The target is the molybdopterin synthase sulfur carrier subunit from Bacillales.

Target sequence: MITLLFFASLKEAVGNGQMSIAYEPITIEQLKRQIEVKYGVNLQNVMVAVNEEYAQENQRLQPGDVIAFIPPVSGG

Starting minibinder: SPGLTEEERKELEALESVRRYLPLIRRMARKIAKKIRRGEKDVELLAKSIEALLNLIGNLINDPRNDPYMRRAFIIVVAAQ

Modelled complex:
Amino acid sequence: MITLLFFASLKEAVGNGQMSIAYEPITIEQLKRQIEVKYGVNLQNVMVAVNEEYAQENQRLQPGDVIAFIPPVSGG
Amino acid sequence: SPGLTEEERKELEALESVRRYLPLIRRMARKIAKKIRRGEKDVELLAKSIEALLNLIGNLINDPRNDPYMRRAFIIVVAAQ
């Protein structure tokens, strides 16, 4: 199981601040693409933290990961 | 929802936001400080880590839906610690 956390505008766009999904052996980049397709969002400028640490796009998921999607600060 | 004014709903939303953001902000900050103490040599990784933390803080404090309720929500959540 993987936990997803959505903040700010992403929480509103996805409709939920938290969800659990089945683990898949994919990268952060691949996960972003799945979420973009499913919810119609753009994650190109969204930074990701895995288990409370900044994560690079090529980092692979591990079972039990908590993944936070952190959009850039908007001017409004 | 019965019994909730628009003002009360905004206050509850601000409280939820602080409760969701603050633990992550604290833990990310701690982990960045730990990397610095351990002599992390990847300067770009440190810069990105700090940028992610600043975006999270900025999203919390600059959310127009929580203004002016954000200050009060911080006081309540910090006092509960």
């Amino acid at each position: 199981m993987i936990t997803l956390l959505f903040f700010a505008s992403l929480k509103e766009a996805v409709g939920n601040g938290q969800m659990s999904i089945a683990y898949e052996p994919i990268t952060i980049e691949q996960l972003k693409r799945q979420i973009e397709v499913k919810y119609g969002v753009n994650l190109q400028n969204v930074m990701v933290a895995v288990n409370e640490e900044y994560a690079q796009e090529n980092q692979r998921l591990q079972p039990g990961d908590v993944i936070a999607f952190i959009p850039p600060v908007s001017g409004g | 929802s019965p019994g909730l004014t628009e003002e009360e709903r905004k206050e509850l939303e601000a409280l939820e936001s602080v409760r969701r953001y603050l633990p992550l902000i604290r833990r990310m900050a701690r982990k960045i400080a730990k990397k610095i103490r351990r002599g992390e040599k990847d300067v770009e990784l440190l810069a990105k880590s700090i940028e992610a933390l600043l975006n999270l803080i900025g999203n919390l404090i600059n959310d127009p839906r929580n203004d002016p309720y954000m200050r009060r929500a911080f006081i309540i959540v910090v006092a509960a610690q």

All structures and binding outcomes here were predicted, not measured.

Step 1 combined L24M/R27E/R65K. Binder Leu24 lay against target Phe7 and Glu52, while Arg27 and Arg65 formed salt bridges with target Glu52 and Glu12, respectively. The calculation had no real preference, and the starting design stayed. Met24 touched target Phe7 and Ala68, and both bridges disappeared, suggesting that neither was essential.

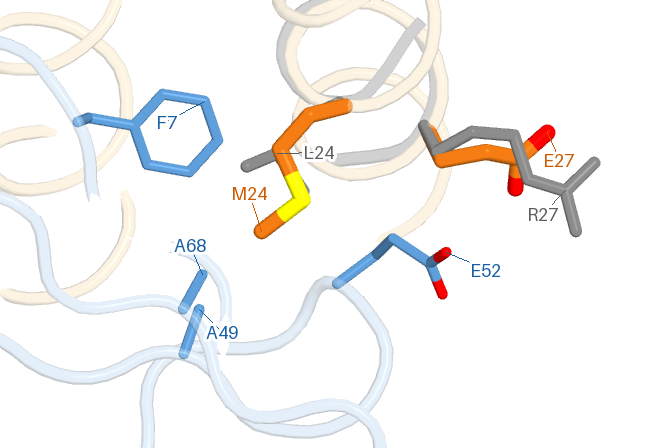
L24M/R27E near target Phe7, Glu52 and Ala68, with old side chains gray, new ones orange and target residues blue. Throughout, dashed lines are the polar contacts of just the one model drawn; the description keeps to bonds found in a majority of the models.

Step 2 tried Y21F/K48P/E51T. Binder Tyr21 touched target Phe7 and hydrogen-bonded to the Ala8 backbone; Lys48 met target Met47 and Tyr54, and Glu51 also met Met47. The set was strongly disfavored by the calculation. Phe21 lacked the hydrogen bond, Pro48 lost target Met47, and binder Leu45 left target Tyr54. Both the missing hydroxyl and a proline within a helix could have contributed.

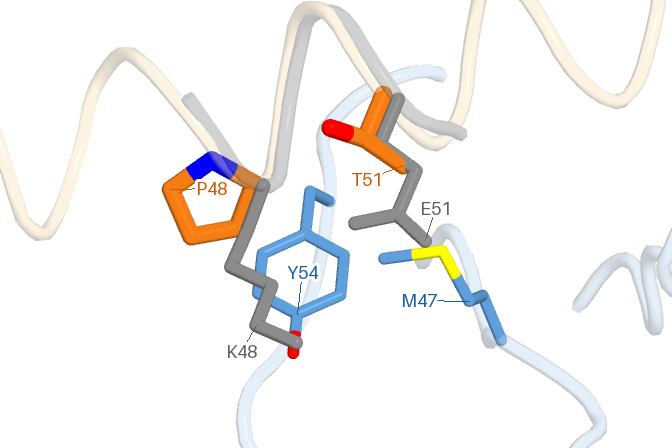
K48P/E51T beside target Met47 and Tyr54.

Step 3, E13D/R27V/E51T, changed the noncontacting Glu13 and the binder's partners for target Glu52 and Met47. Predicted affinity was essentially unchanged, and the variant was not kept. Val27 and Thr51 retained those neighbors, and the salt bridge again seemed dispensable.

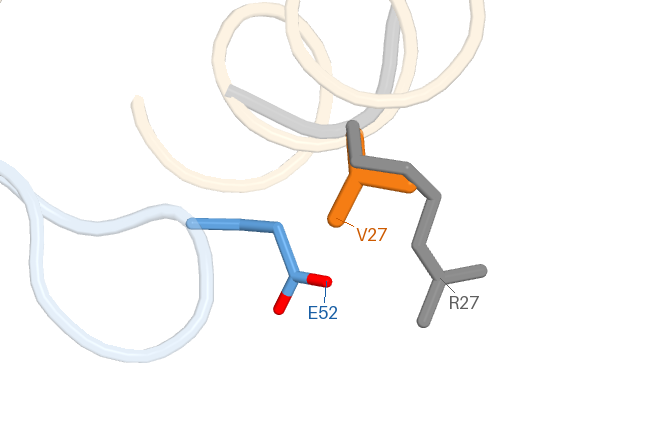
R27V beside target Glu52.

Step 4 introduced M28R/L45I/N55K. Met28 sat against target Ala49, Glu52 and Ile70, Leu45 against target Tyr54, and Asn55 against target Pro72. The calculation heavily disfavored this variant and could not place it reliably. Forcing arginine's charge into a partly nonpolar site is one possible cause, though no change was isolated.

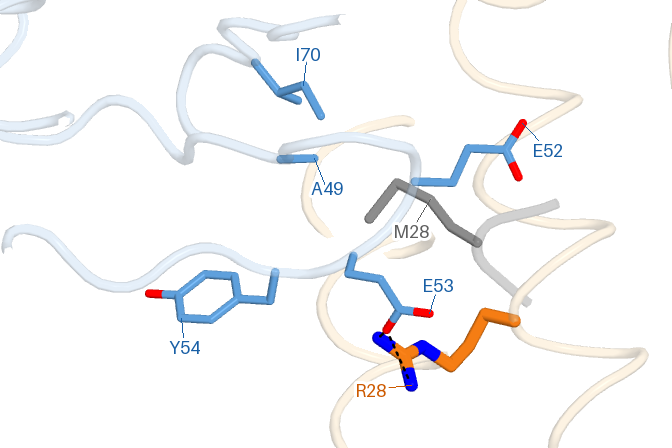
M28R with target Ala49, Glu52 and Ile70.

Step 5 was Y21Q/R27V/S49Q, replacing the tyrosine at target Phe7 and Ala8, the arginine at target Glu52, and a serine that grazed target Tyr54. It was expected to reduce affinity. Gln49 made fuller contact with Tyr54, but Gln21 lost the backbone hydrogen bond, and binder Arg20 and Met28 left target Phe7 and Ile70, respectively. Since R27V had been tolerated, the glutamines were the likelier cause.

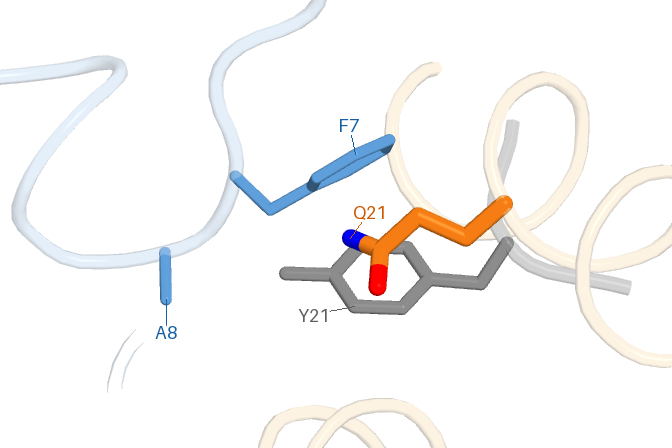
Y21Q beside target Phe7 and Ala8.

Step 6 made L4E/L46I/L56V. Of these binder leucines, only Leu56 held steady contacts, with target Phe7 and Ile70. The calculation disfavored the combination. Val56 kept Ile70 but lost Phe7, plausibly because valine is shorter, and contacts around target Glu52 and Glu53 also shifted.

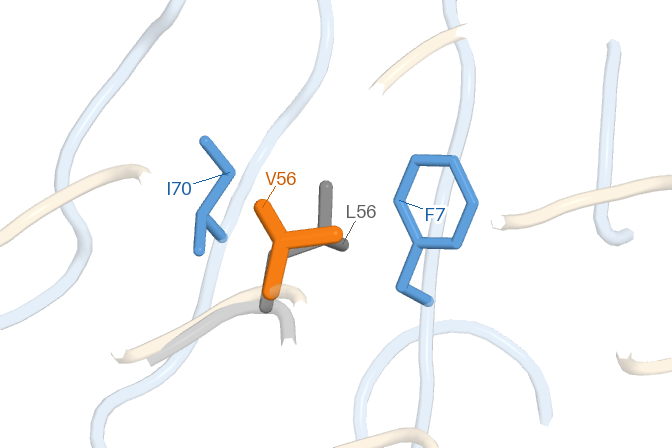
L56V with target Phe7 and Ile70.

In step 7, E13L/S49Y/L56Q replaced the noncontacting Glu13, the serine skimming target Tyr54, and the leucine spanning target Phe7 and Ile70. A large loss of affinity was expected. No dependable binding arrangement emerged, so crowding by tyrosine and a polar glutamine on a hydrophobic patch remained conjectures.

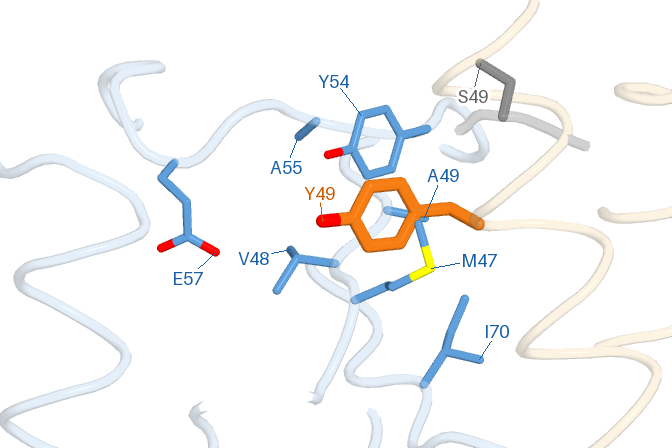
S49Y, overlaid on the earlier design's pose, near target Met47, Ala49 and Tyr54.

Step 8 paired R20S/R27K. Binder Arg20 hydrogen-bonded to the backbones of target Phe6 and Gly17 and touched Phe7, but lay near the target's like-charged Lys11; Arg27 bridged to target Glu52. The result was a near tie in the calculation, leaving the starting design in place. Ser20 only brushed Phe7, and Lys27 touched Glu52 without a bridge. Relief of repulsion may have offset the lost contacts.

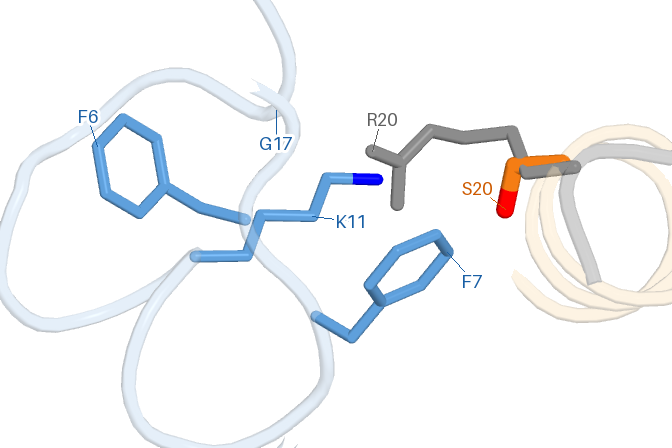
R20S near target Phe6, Phe7, Lys11 and Gly17.

Step 9 tested R9A/N55T/N59D. Binder Arg9 had no lasting contact, Asn55 touched target Pro72, and Asn59 met target Ala8 and hydrogen-bonded to the Pro71 backbone. These changes were disfavored by the calculation. Thr55 added target Ile70, but Asp59 lost the hydrogen bond, probably because aspartate cannot donate one to a backbone carbonyl as asparagine can.

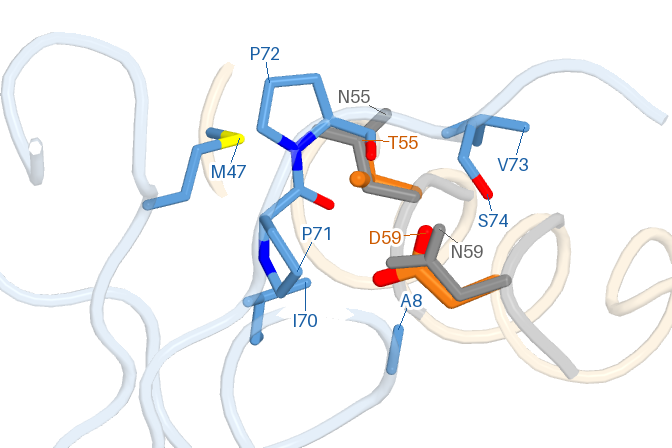
N55T/N59D near target Ala8, Ile70, Pro71 and Pro72.

Step 10, E13D/L56F, changed Glu13, off the interface, and Leu56, on target Phe7 and Ile70. Predicted affinity fell. Phe56 retained only Phe7, and binder Arg20 lost its backbone hydrogen bonds. E13D had been tolerated earlier, pointing to a poor fit for the larger ring.

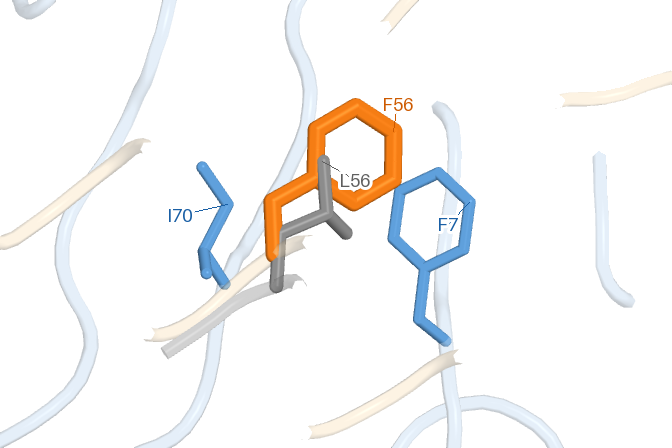
L56F with target Phe7 and Ile70.

Step 11 applied L56M/G58L to that same leucine and to a glycine in faint contact with target Val73. The pair was expected to reduce affinity. Leu58 rested on Val73, but Met56 lost target Phe7 and binder Arg20 again lost its hydrogen bonds. Leucine's shape at position 56 seemed to matter beyond hydrophobicity alone.

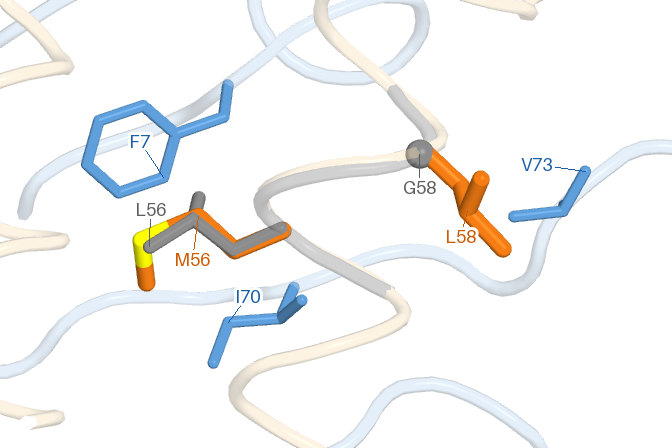
L56M/G58L near target Phe7, Ile70 and Val73.

Step 12 brought M28L/E51D, where Met28 had touched target Ala49, Glu52 and Ile70, and Glu51 target Met47. The calculation disfavored it. Asp51 kept its neighbor, but Leu28 touched only target Glu53, and binder Lys31 lost its salt bridge to target Glu52. Methionine's flexible, uncharged chain may fit this site better than branched leucine.

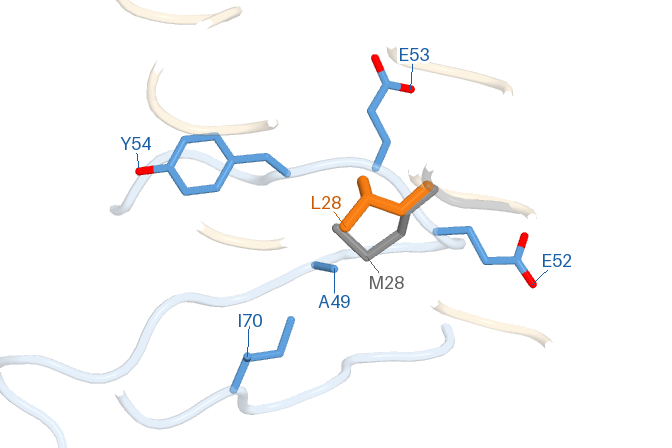
M28L near target Ala49, Glu52, Glu53 and Ile70.

Step 13 combined R27K/A52L/D63E. Binder Arg27 bridged to target Glu52, binder Ala52 touched only target Met47, and Asp63 had no stable partner. The set was favored by the calculation and became the best design so far. Leu52 reached across target Met47, Ala49, Tyr54 and Ile70. Glu63 touched target Ala8 and formed a salt bridge with target Lys11, which also hydrogen-bonded to binder Ser17. Fuller hydrophobic packing and the longer acid's reach probably outweighed the losses, which included backbone hydrogen bonds from binder Arg20 and Tyr21, but their shares could not be separated.

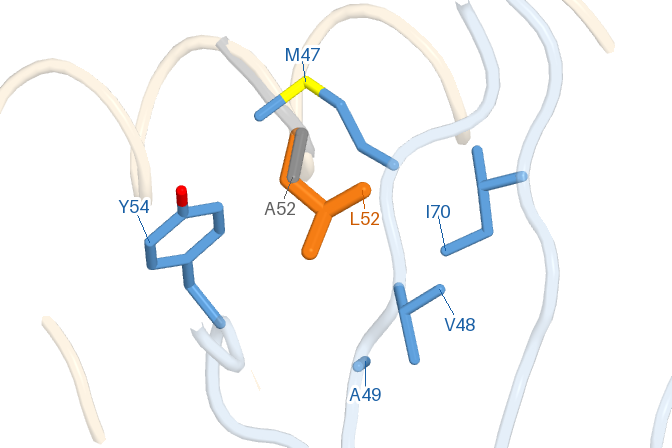
A52L among target Met47, Val48, Ala49, Tyr54 and Ile70.

Step 14 added R19Q/P23K to that design, at first-helix positions without steady target contacts. The pair was expected to enhance affinity and was carried forward. Neither new residue engaged the target, although binder Leu52 gained target Val48 and binder Asp67 approached the like-charged target Glu12. The contacts explain little; removing proline may have steadied the helix.

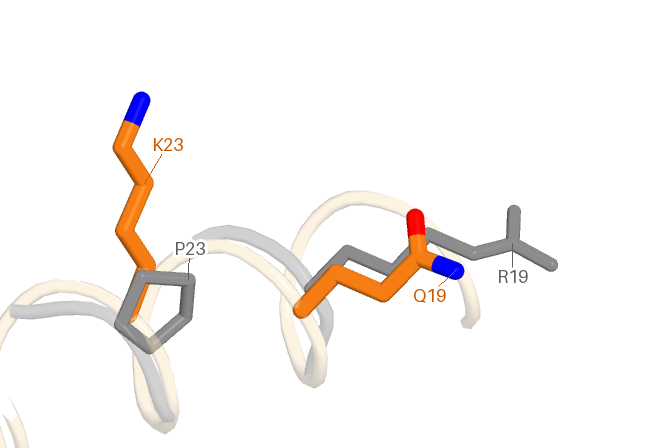
R19Q/P23K, with no target residue close enough to draw.

Step 15 tried L15K/N59D. Binder Leu15 lay off the interface, while Asn59 touched target Ala8 and Val73 and bonded to the Pro71 backbone. Against the best design so far, predicted affinity dropped sharply. Asp59 kept only Ala8, and binder Glu63 lost its bridge to target Lys11, suggesting that losing the amide unsettled neighboring contacts.

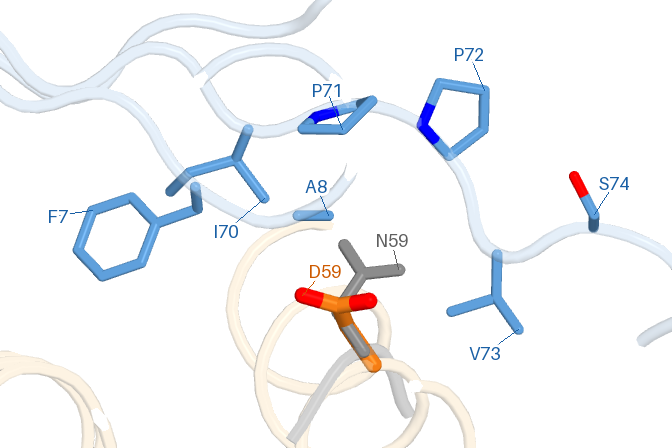
N59D near target Ala8, Pro71 and Val73.

Step 16, A33G/R37A, altered two binder residues with no persistent target contact. The calculation was indifferent, and neither change was kept. The replacements likewise stayed clear of the target, which probably explains the tolerance.

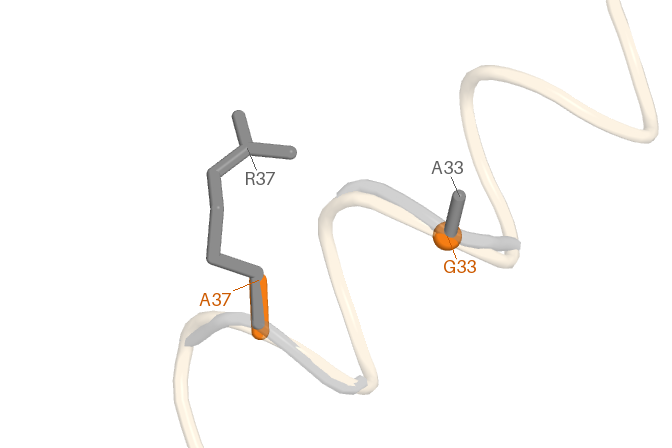
A33G/R37A, with no target residue near enough to show.

Step 17 joined A33G/N59D, changing the noncontacting alanine and the asparagine bonded to target Pro71. This was strongly disfavored by the calculation. Asp59 again lost that bond and target Val73. Because A33G had just been tolerated, the aspartate was very likely responsible.

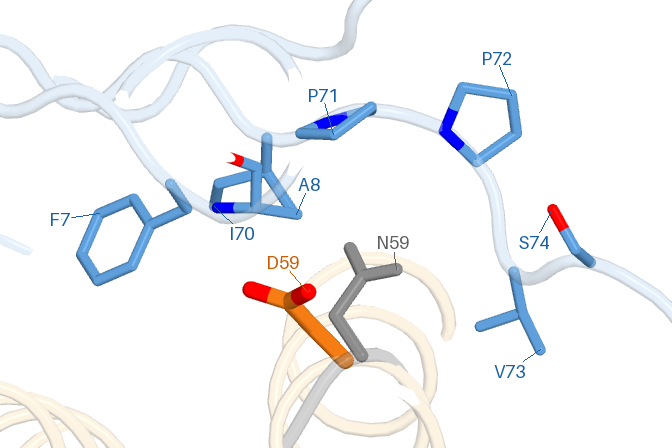
N59D with target Ala8, Pro71, Pro72 and Val73.

Step 18 made R20L/Y21W/K35R. Arg20 lay against target Leu5, Phe7 and Gly17, Tyr21 engaged target Phe7 and the Ala8 backbone, and Lys35 bridged to target Glu53. The set was expected to reduce affinity greatly. Arg35 preserved the bridge, but Leu20 kept only Leu5 and Trp21 lost the hydrogen bond. Position 20 had accepted serine in the starting design, so losing tyrosine was a plausible, unisolated cause.

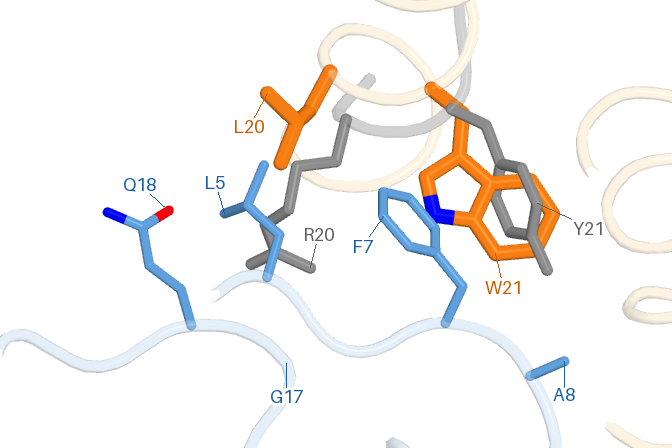
R20L/Y21W near target Leu5, Phe7, Ala8 and Gly17.

The best design overall came from step 14. It carried R19Q/P23K/R27K/A52L/D63E and was strongly favored over the start, with a confidently predicted interface.

Final sequence: SPGLTEEERKELEALESVQRYLKLIRKMARKIAKKIRRGEKDVELLAKSIELLLNLIGNLINEPRNDPYMRRAFIIVVAAQ

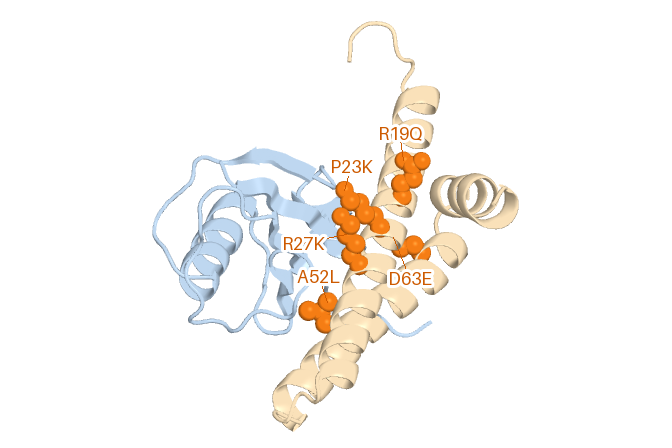
The final complex, with the target pale blue, the binder pale orange and side chains that differ from the start as orange spheres.

The predictions favored well-fitted hydrophobic side chains at the center: binder Leu52 across target Met47, Val48, Ala49, Tyr54 and Ile70, Leu56 spanning target Phe7 and Ile70, and Met28 on target Ala49. They also favored hydrogen bonds to the target backbone, from binder Tyr21 to Ala8, present again in the final design, and from binder Asn59 to Pro71. Around these, the preferred design matched charges, with binder Glu63 at target Lys11, Lys31 at target Glu52 and Glu53, and Lys35 at target Glu53. Binder position 27 tolerated varied side chains.

The clearest thing to avoid was aspartate at binder position 59. Variants that replaced binder Tyr21, Met28 or Leu56, or put proline at position 48, were also disfavored, although each of those changes came with others.